# Reshaping a nanobody against a cupin domain

The binder covers a patch of helix, loop and strand on a cupin type-1 domain-containing protein from Pelagomonas calceolata. Prolines, a methionine and a tryptophan lie on this surface among serines and charged side chains.

Target sequence: MASPDVVCQPCGSALGAPTKEFGGAKMWLKKDLPDGRQVQRIFIPKGFDWVKTISPMLSKAGEGPVMWCPVTHFGYLESGSMGIKFKDDPDNIKIIKAGETYLVPPGHIPVMNEDAVMVEFTQDTTYTSAEVQAKMKD

Starting nanobody: QVQLVESGGGLVQAGGSLRLSCAASGFTVGDYAMAWYRQAPGKEREWVAAIWSYKGIIKYADSVKGRFTISRDNAKNTVYLQMNSLKPEDTAVYYCYVFVGRDYWGQGTQVTVSA

Predicted complex (target, then binder):
């Protein structure tokens, strides 16, 4: 039997086109991994406004607006920094720095004071469902 | 100093109409996501309608779709909720909402729909 391919690259620094672009953010997505796993490489630019760009995409008709990200994020910040604002304590922004791993519970939004690149690992399809993907056309 | 002041509530007979206004200060209405919520006595606050700055996207709760219309007037810095074909079930305090870095709420305006 052939050995499995052990490298799971969601698109590297030699950069193919991103899988999705939204509000200046870019995602390189690897899905169809065992157990529904996904690997996402994400670029988020300075000044990214999650509520302006992502909230309407995640907010389904008939189900109240989604103003705070409902997804747990598990990842590694490769470059830059990322602020995290929580709904329950919005005046205390937590900072994730390059080289740190993170687990961010639901009820947050990013605060981007500089460009950042990160890699996230998830089984959640909230951002990658066919409905959301269709709304993110160029 | 974000402020939201709702007005236009009152008593109306079933089948009637009202227009609610939410006068905003401390931000520009067209630049932020805004919504209307309502809370009936003994119930939790529920979403009614929302308008986003991105592409002017508008969404409604199923219970009001086709009867209520959210809109905005950027020159007056005001968001509206036009409520038509009102039912007794629409009786509630209606709250204006904006997201400007965090959630902000108005103080509410009472709408009462009598049979």
């Amino acid at each position: 039997m052939a050995s499995p391919d052990v490298v799971c690259q969601p698109c590297g620094s030699a950069l193919g086109a991103p899988t999705k672009e939204f509000g200046g953010a870019k995602m390189w997505l690897k899905k169809d991994l065992p157990d529904g796993r996904q690997v996402q490489r994400i670029f988020i630019p300075k000044g990214f406004d999650w509520v302006k760009t992502i909230s309407p995409m995640l907010s389904k008709a008939g189900e109240g607006p989604v103003m705070w990200c409902p997804v747990t994020h598990f990842g590694y910040l490769e470059s830059g920094s990322m602020g995290i604002k929580f709904k329950d304590d919005p005046d205390n922004i937590k900072i994730i720095k390059a080289g740190e791993t993170y687990l961010v519970p639901p009820g947050h939004i990013p605060v981007m004071n500089e460009d950042a690149v990160m890699v996230e690992f998830t089984q959640d399809t909230t951002y990658t469902s066919a409905e959301v993907q269709a709304k993110m056309k160029d | 100093q974000v402020q939201l002041v709702e007005s236009g509530g009152g008593l109306v007979q079933a089948g009637g109409s009202l227009r609610l206004s939410c006068a905003a200060s401390g931000f520009t209405v067209g630049d932020y996501a805004m919504a209307w919520y309502r809370q009936a006595p003994g119930k939790e606050r529920e979403w009614v309608a929302a308008i986003w700055s991105y592409k002017g996207i508008i969404k409604y709760a199923d219970s009001v779709k086709g009867r209520f219309t959210i809109s905005r007037d950027n020159a007056k810095n005001t968001v509206y909720l036009q409520m038509n074909s009102l039912k007794p079930e629409d009786t509630a305090v209606y709250y204006c909402y904006v997201f400007v870095g965090r959630d902000y709420w108005g103080q509410g305006t009472q709408v009462t729909v009598s049979a």

Every structure and binding effect described here is computed rather than measured. Numbering runs sequentially along each chain, not by an antibody scheme, and residues are the binder's unless assigned to the target. Each trial mutates the working design, which is replaced only when a variant scores above it.

## Trial 1: Y97F, F99W

In CDR3, Tyr97 rests on target Met67, and Phe99 lies against target Val51, Met67, Trp68 and Ile109. What happens when one ring loses its hydroxyl and the other grows?

Prediction: The variant scores below the working design. Both rings keep their partners and CDR2 gains hydrogen bonds, but Ala33 and Trp52 lose target Met67, and Ala50 loses target Pro65. The binder may shift to fit the new rings.

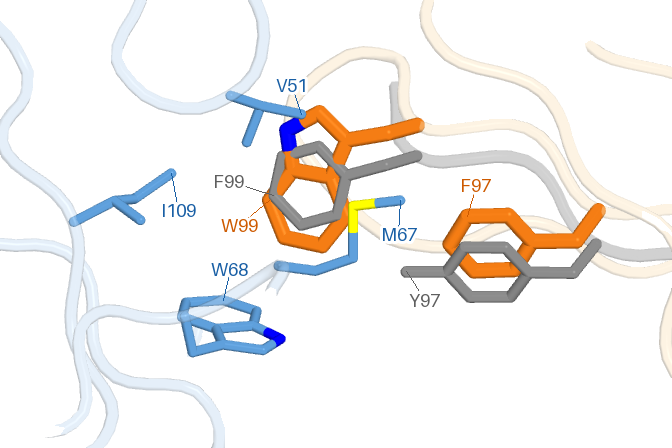
Y97F and F99W beside target Val51, Met67, Trp68 and Ile109, with old side chains gray, new ones orange and target residues blue. These views use one predicted model apiece and draw its polar contacts as dashes; the discussion ignores those that don't recur across predictions.

## Trial 2: R102S

Arg102 in CDR3 touches target Pro90 and forms a salt bridge with target Asp91. How does a small, neutral serine compare?

Prediction: The mutation is computed to be unfavorable. Ser102 only grazes target Trp68. A new hydrogen bond from Tyr54 to target Asp138 apparently cannot repay the lost packing and charge pair.

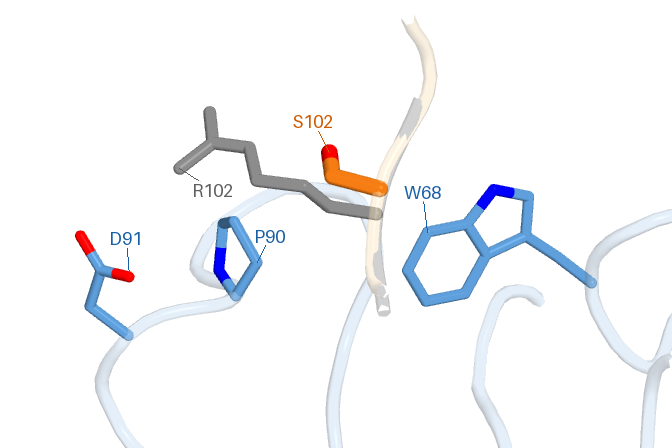
R102S with target Trp68, Pro90 and Asp91.

## Trial 3: K59Q

Lys59 in CDR2 hydrogen-bonds to the backbone of target Pro56 and Ser59, but sits near the like charge of target Lys135. Does neutralizing it help or hurt?

Prediction: Predicted binding is reduced. Gln59 retains only target Ser59, and Trp52 loses target Met67. The lysine's bonding probably outweighs any repulsion.

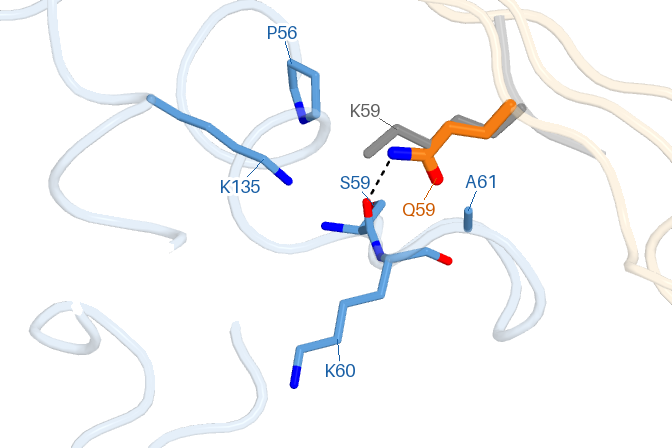
K59Q with target Pro56, Ser59 and Lys135.

## Trial 4: W52D, Y54W, I57M, F99I

In CDR2, Trp52 hydrogen-bonds to target Ser55 and spans target Pro56, Ser59, Pro65 and Met67. Tyr54 and Ile57 also touch target Pro56, while Phe99 covers the patch around target Trp68. What if all four change?

Prediction: The set is predicted to destabilize the complex greatly. No reliable pose emerges, so removing aromatic rings from hydrophobic surface is only a plausible cause.

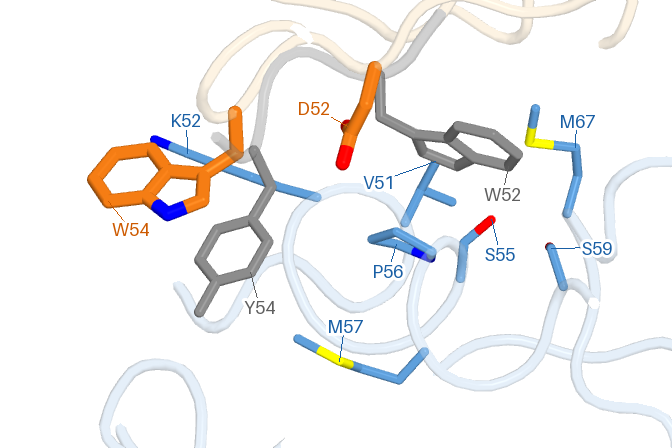
W52D and Y54W laid onto the earlier design's pose, near target Lys52, Ser55 and Pro56.

## Trial 5: D103L

Asp103 in CDR3 accepts a hydrogen bond from target Trp68. How does leucine fare beside that ring?

Prediction: It scores far below the working design, and the binder cannot be placed with confidence. Leucine has neither charge nor a side-chain acceptor, which suggests that this site needs a polar, perhaps acidic, group.

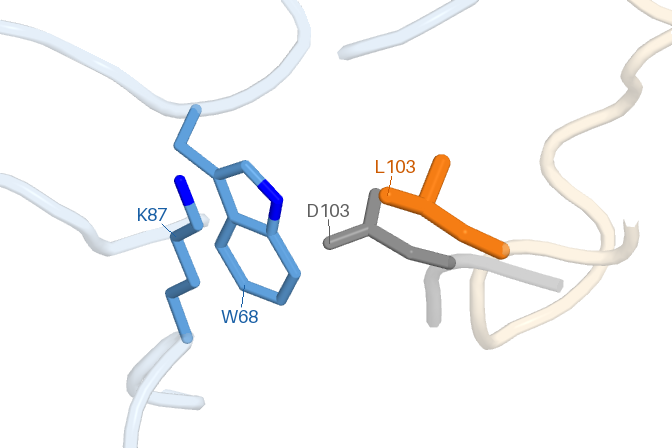
D103L with target Trp68 and Lys87.

## Trial 6: F99W, D103S

Phe99 and Asp103 both meet target Trp68, through packing and a hydrogen bond respectively. What do a larger ring and a short hydroxyl side chain bring?

Prediction: Predicted binding is sharply reduced, and the pose is uncertain. Losing the acid is a likely contributor, given trial 5, but the tryptophan may share the blame.

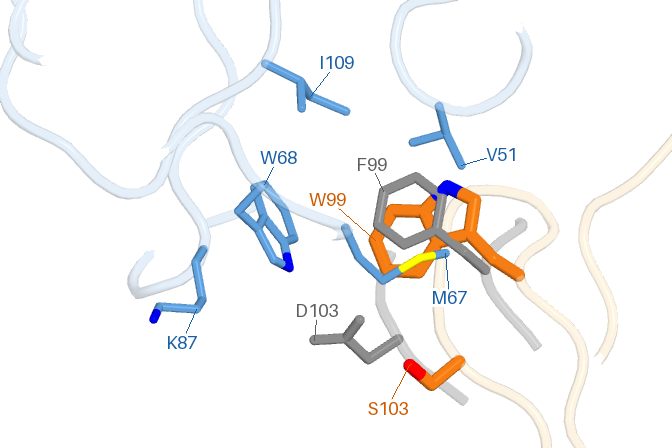
F99W and D103S with target Met67, Trp68 and Lys87.

## Trial 7: W52Y, S53T, Y97W, G101S

Trp52 and Tyr97 share target Met67, Ser53 brushes target Lys52, and the Gly101 backbone hydrogen-bonds to target Lys85. What comes of exchanging both aromatics and enlarging both small residues?

Prediction: The combination is computed to be strongly unfavorable. Without a dependable pose, contacts cannot tell us which mutation is responsible.

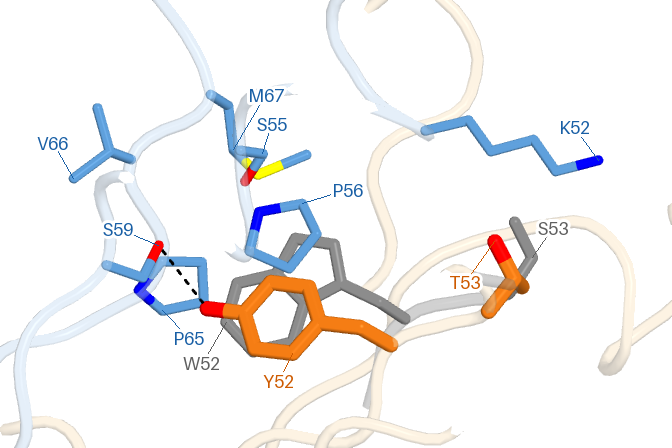
W52Y and S53T with target Lys52, Ser55, Pro56 and Met67.

## Trial 8: Y54D, V100A, R102K, D103E

Tyr54 lies against target Lys52, Pro56 and Met57, while Val100 has no steady partner. Arg102 pairs with target Asp91, and Asp103 with target Trp68. What follows from a new acid, a smaller residue and two swaps that preserve charge?

Prediction: Predicted binding is improved, and all four mutations enter the working design. Asp54 touches only target Lys52, Ala100 stays free, Lys102 keeps the salt bridge, and Glu103 skims target Trp68 and Lys87. An acid near target Lys52 may help, but these sparser contacts do not readily explain the gain.

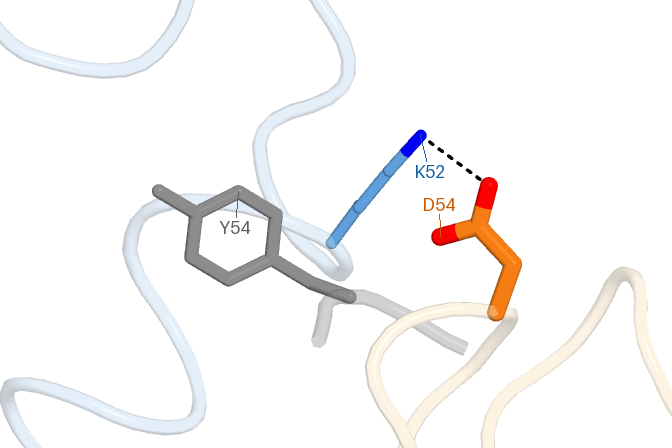
Y54D beside target Lys52, with the old binder laid onto the new pose.

## Trial 9: D54G, F99I

Asp54 now leans on target Lys52, and Phe99 still covers its hydrophobic patch. What does shrinking both do?

Prediction: The pair is predicted to destabilize the complex. Gly54 hardly reaches target Lys52, Ile99 loses target Val51 and Ile109, and the Lys102 salt bridge disappears. Isoleucine seems too small to span the patch, though its effect is not isolated.

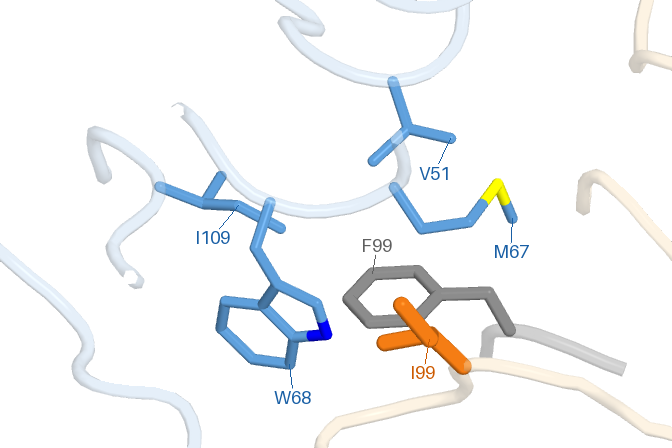
F99I with target Val51, Met67, Trp68 and Ile109.

## Trial 10: W52L, S53L, K59L, G101S

Trp52 and Lys59 hydrogen-bond to the target between its Ser55 and Ser59. Ser53 grazes target Lys52, and Gly101 bonds to target Lys85. How do three leucines and a serine compare?

Prediction: They score below the working design. Leu52 keeps only target Pro56, Leu53 meets target Lys52, and Leu59 touches target Ser59 and Ala61. Ser101 preserves the backbone bond. The new packing probably cannot replace the broad ring and the CDR2 hydrogen bonds.

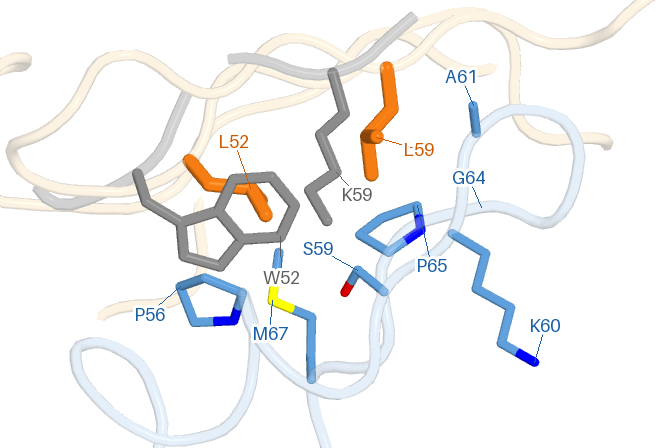
W52L and K59L with target Pro56, Ser59 and Ala61.

## Trial 11: W52F, G56P, I58T, G101F

Trp52 bonds to target Ser55 and Gly101 to target Lys85, whereas Gly56 and Ile58 make no lasting contact. What happens when contacting and neighboring positions change together?

Prediction: Predicted binding is greatly reduced, with no trustworthy pose. Phenylalanine lacks tryptophan's hydrogen-bond donor, and replacing glycines may distort the loops, but both explanations are conjecture.

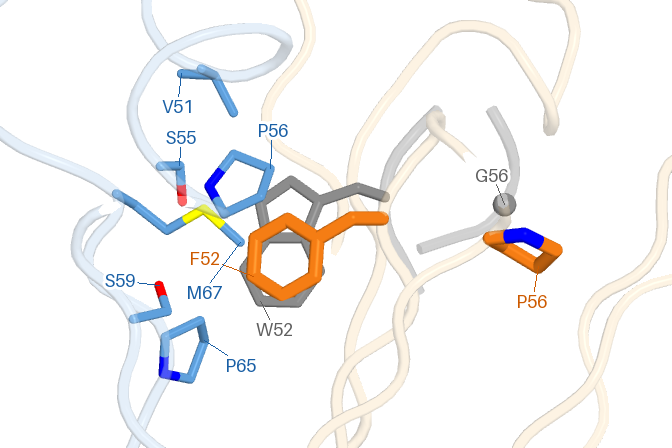
W52F and G56P with target Ser55, Pro56 and Pro65.

## Trial 12: A33P, I57G, Y97M, F99Y

Ala33 in CDR1 joins Tyr97 and Phe99 around target Met67, and Ile57 touches target Pro56. How does this surface respond to repacking?

Prediction: The variant scores far below the working design. Pro33 adds target Val51, but Met97 scarcely reaches target Met67 and Tyr99 loses it. Gly57 has no steady contact, and the Lys102 salt bridge breaks. Looser packing around the target's methionine is one likely cost.

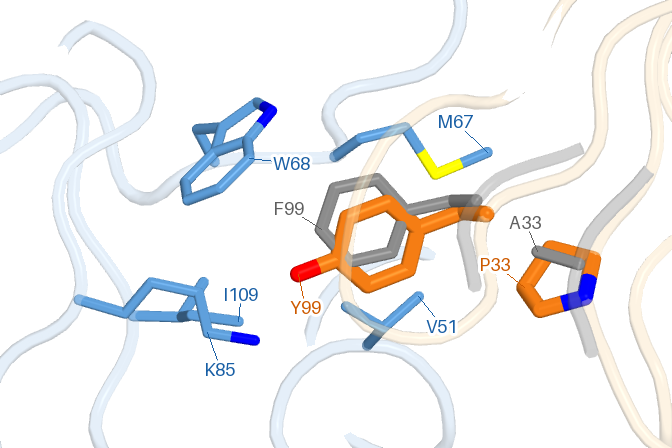
F99Y and A33P with target Val51, Met67 and Trp68.

## Trial 13: I57V, K102R

Ile57 sits on target Pro56, and Lys102 engages target Pro90 and Asp91. Do close chemical relatives make a difference?

Prediction: Predicted binding is essentially unchanged, so neither mutation is kept. Both residues retain their partners, and Glu103 gains a hydrogen bond to target Trp68. Either positive side chain appears to serve at 102.

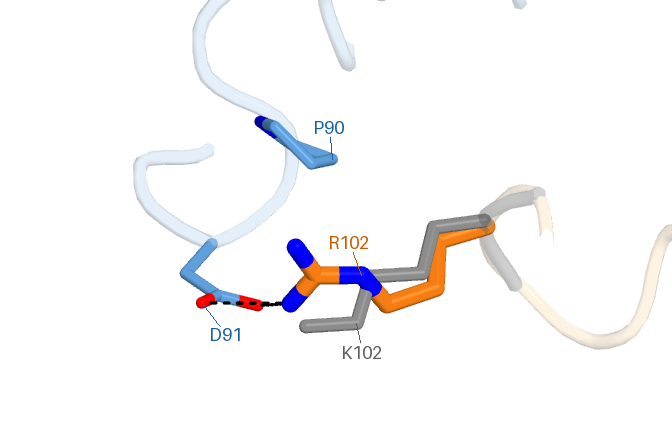
K102R with target Pro90 and Asp91.

## Trial 14: S53I, G101S, K102R, E103L

Ser53 lightly touches target Lys52, and Glu103 skims target Trp68 and Lys87. Gly101 and Lys102 bond to target Lys85 and Asp91, respectively. What if the light contacts turn hydrophobic as serine and arginine come in?

Prediction: The set is computed to be highly unfavorable. Ile53 meets target Lys52 and both bonds persist, but Arg102 misses target Pro90 and Leu103 finds no partner. Tyr97 loses target Met67, and Phe99 loses target Val51 and Trp68. Together with trial 5, this suggests that an acid at 103 helps seat CDR3.

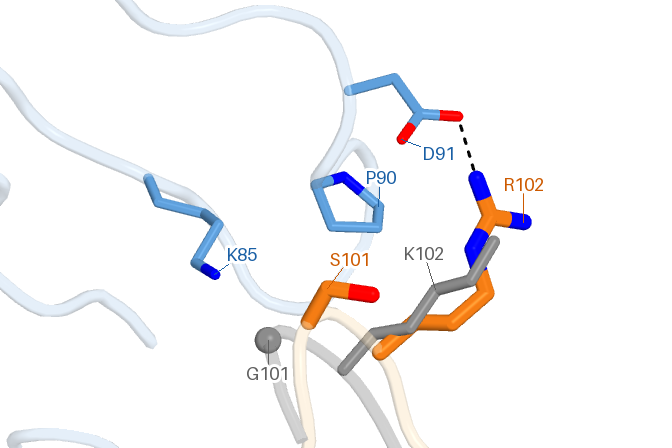
K102R and G101S with target Lys85, Pro90 and Asp91.

## Trial 15: G101T

Gly101 reaches target Lys85 through its backbone. What does adding a branched side chain do?

Prediction: Threonine is predicted to stabilize the complex and is carried forward. The backbone bond remains, and Glu103 now rests against target Trp68. Threonine may restrict the loop to a shape that suits the target.

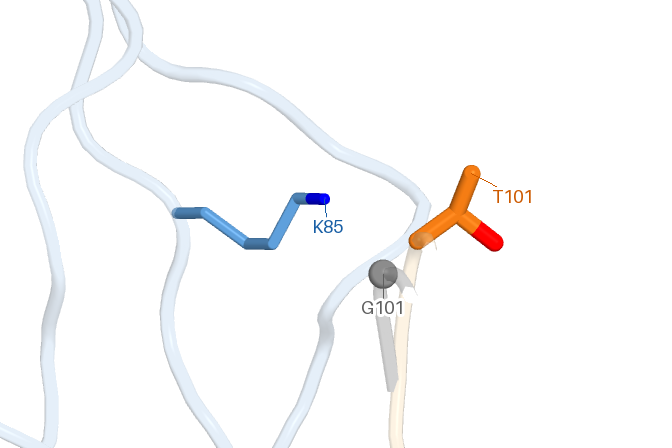
G101T with target Lys85.

## Trial 16: Y32N, S53A

Tyr32 in CDR1 has no steady target contact, and Ser53 only brushes target Lys52. Does trimming them matter?

Prediction: The pair is computed to be favorable and joins the working design. Asn32 has no steady partner either, but Ala53 settles against target Lys52, and Asp54 forms a salt bridge with that lysine. Removing the serine hydroxyl may allow a closer fit, although Y32N could also contribute.

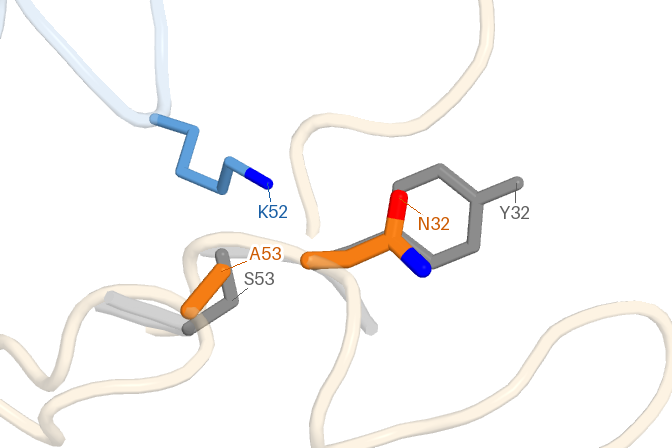
S53A and Y32N with target Lys52.

## Trial 17: A50P

Ala50 in CDR2 now makes only glancing contact with target Pro65. How does a proline fare here?

Prediction: It scores below the working design. Pro50 packs against target Pro65, but Lys59 loses its bond to target Pro56, and framework Tyr60 loses its backbone bond to target Gly62. Those bonds seem worth more than the added packing.

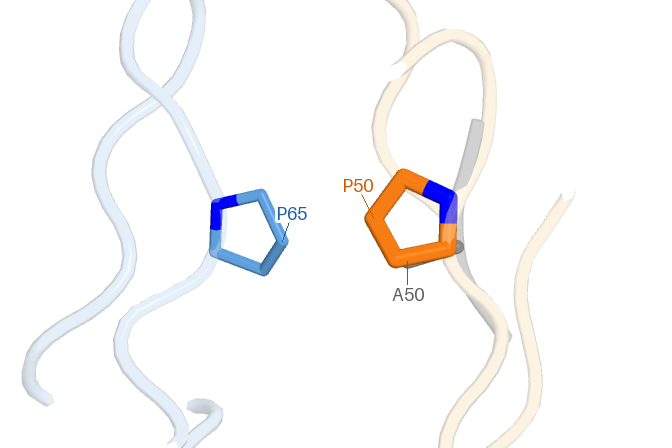
A50P with target Pro65.

## Trial 18: D54E, F99W

Asp54 forms a salt bridge with target Lys52, and Phe99 contacts target Val51, Met67, Trp68 and Ile109. What if each keeps its character but grows?

Prediction: Predicted binding is reduced. Glu54 touches target Lys52 without the salt bridge, while Trp99 keeps the same partners. The lost bridge may be the cause, but every variant carrying F99W scores lower, and that mutation is never tested alone.

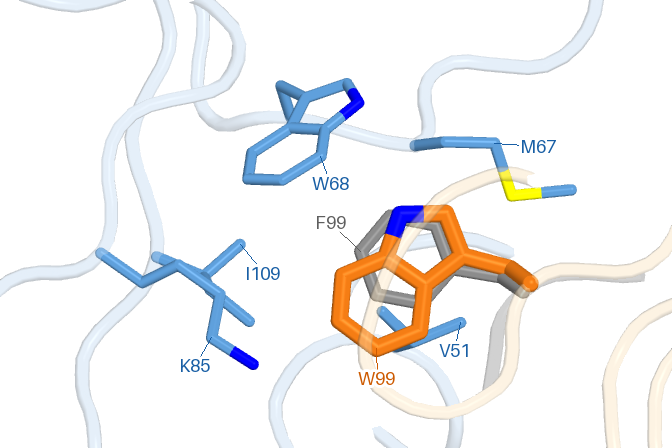
F99W with target Val51, Met67, Trp68 and Ile109.

## The resulting design

The best design carries Y32N, S53A, Y54D, V100A, G101T, R102K and D103E. It scores far above the start, and its interface is modelled with confidence.

Final sequence: QVQLVESGGGLVQAGGSLRLSCAASGFTVGDNAMAWYRQAPGKEREWVAAIWADKGIIKYADSVKGRFTISRDNAKNTVYLQMNSLKPEDTAVYYCYVFATKEYWGQGTQVTVSA

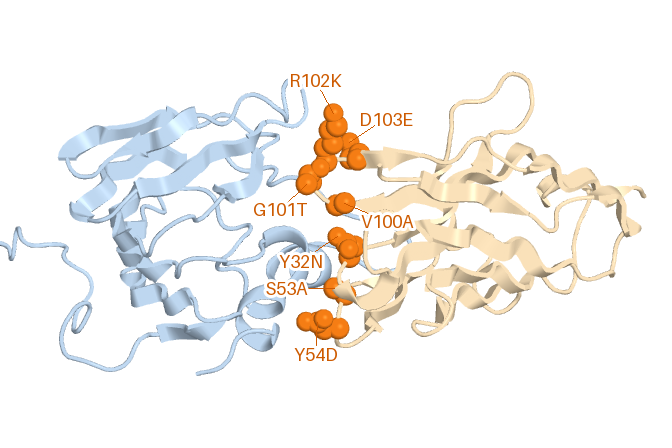
The whole final complex, with the target pale blue, the binder pale orange and side chains that differ from the start as orange spheres.

## What does this target want from a binder?

The predictions favor an aromatic core around target Met67, made of Trp52, Tyr97 and Phe99 with a small Ala33 alongside. Every variant altering these scores lower, although each carries several mutations. Framework Trp47 and Tyr60, never varied, hold the target loop from its Gly62 to its Pro65.

Around that core, they favor matched polar groups: lysine at 59 for the target backbone, lysine or arginine at 102 for target Asp91, and an acid at 103 beside target Trp68. Threonine is preferred to glycine at 101. Ala53 and Asp54 appear to suit target Lys52, though neither is tested alone.

The predictions argue against resizing the core rings, neutralizing positions 59, 102 or 103, and buying extra hydrophobic contact at the price of hydrogen bonds.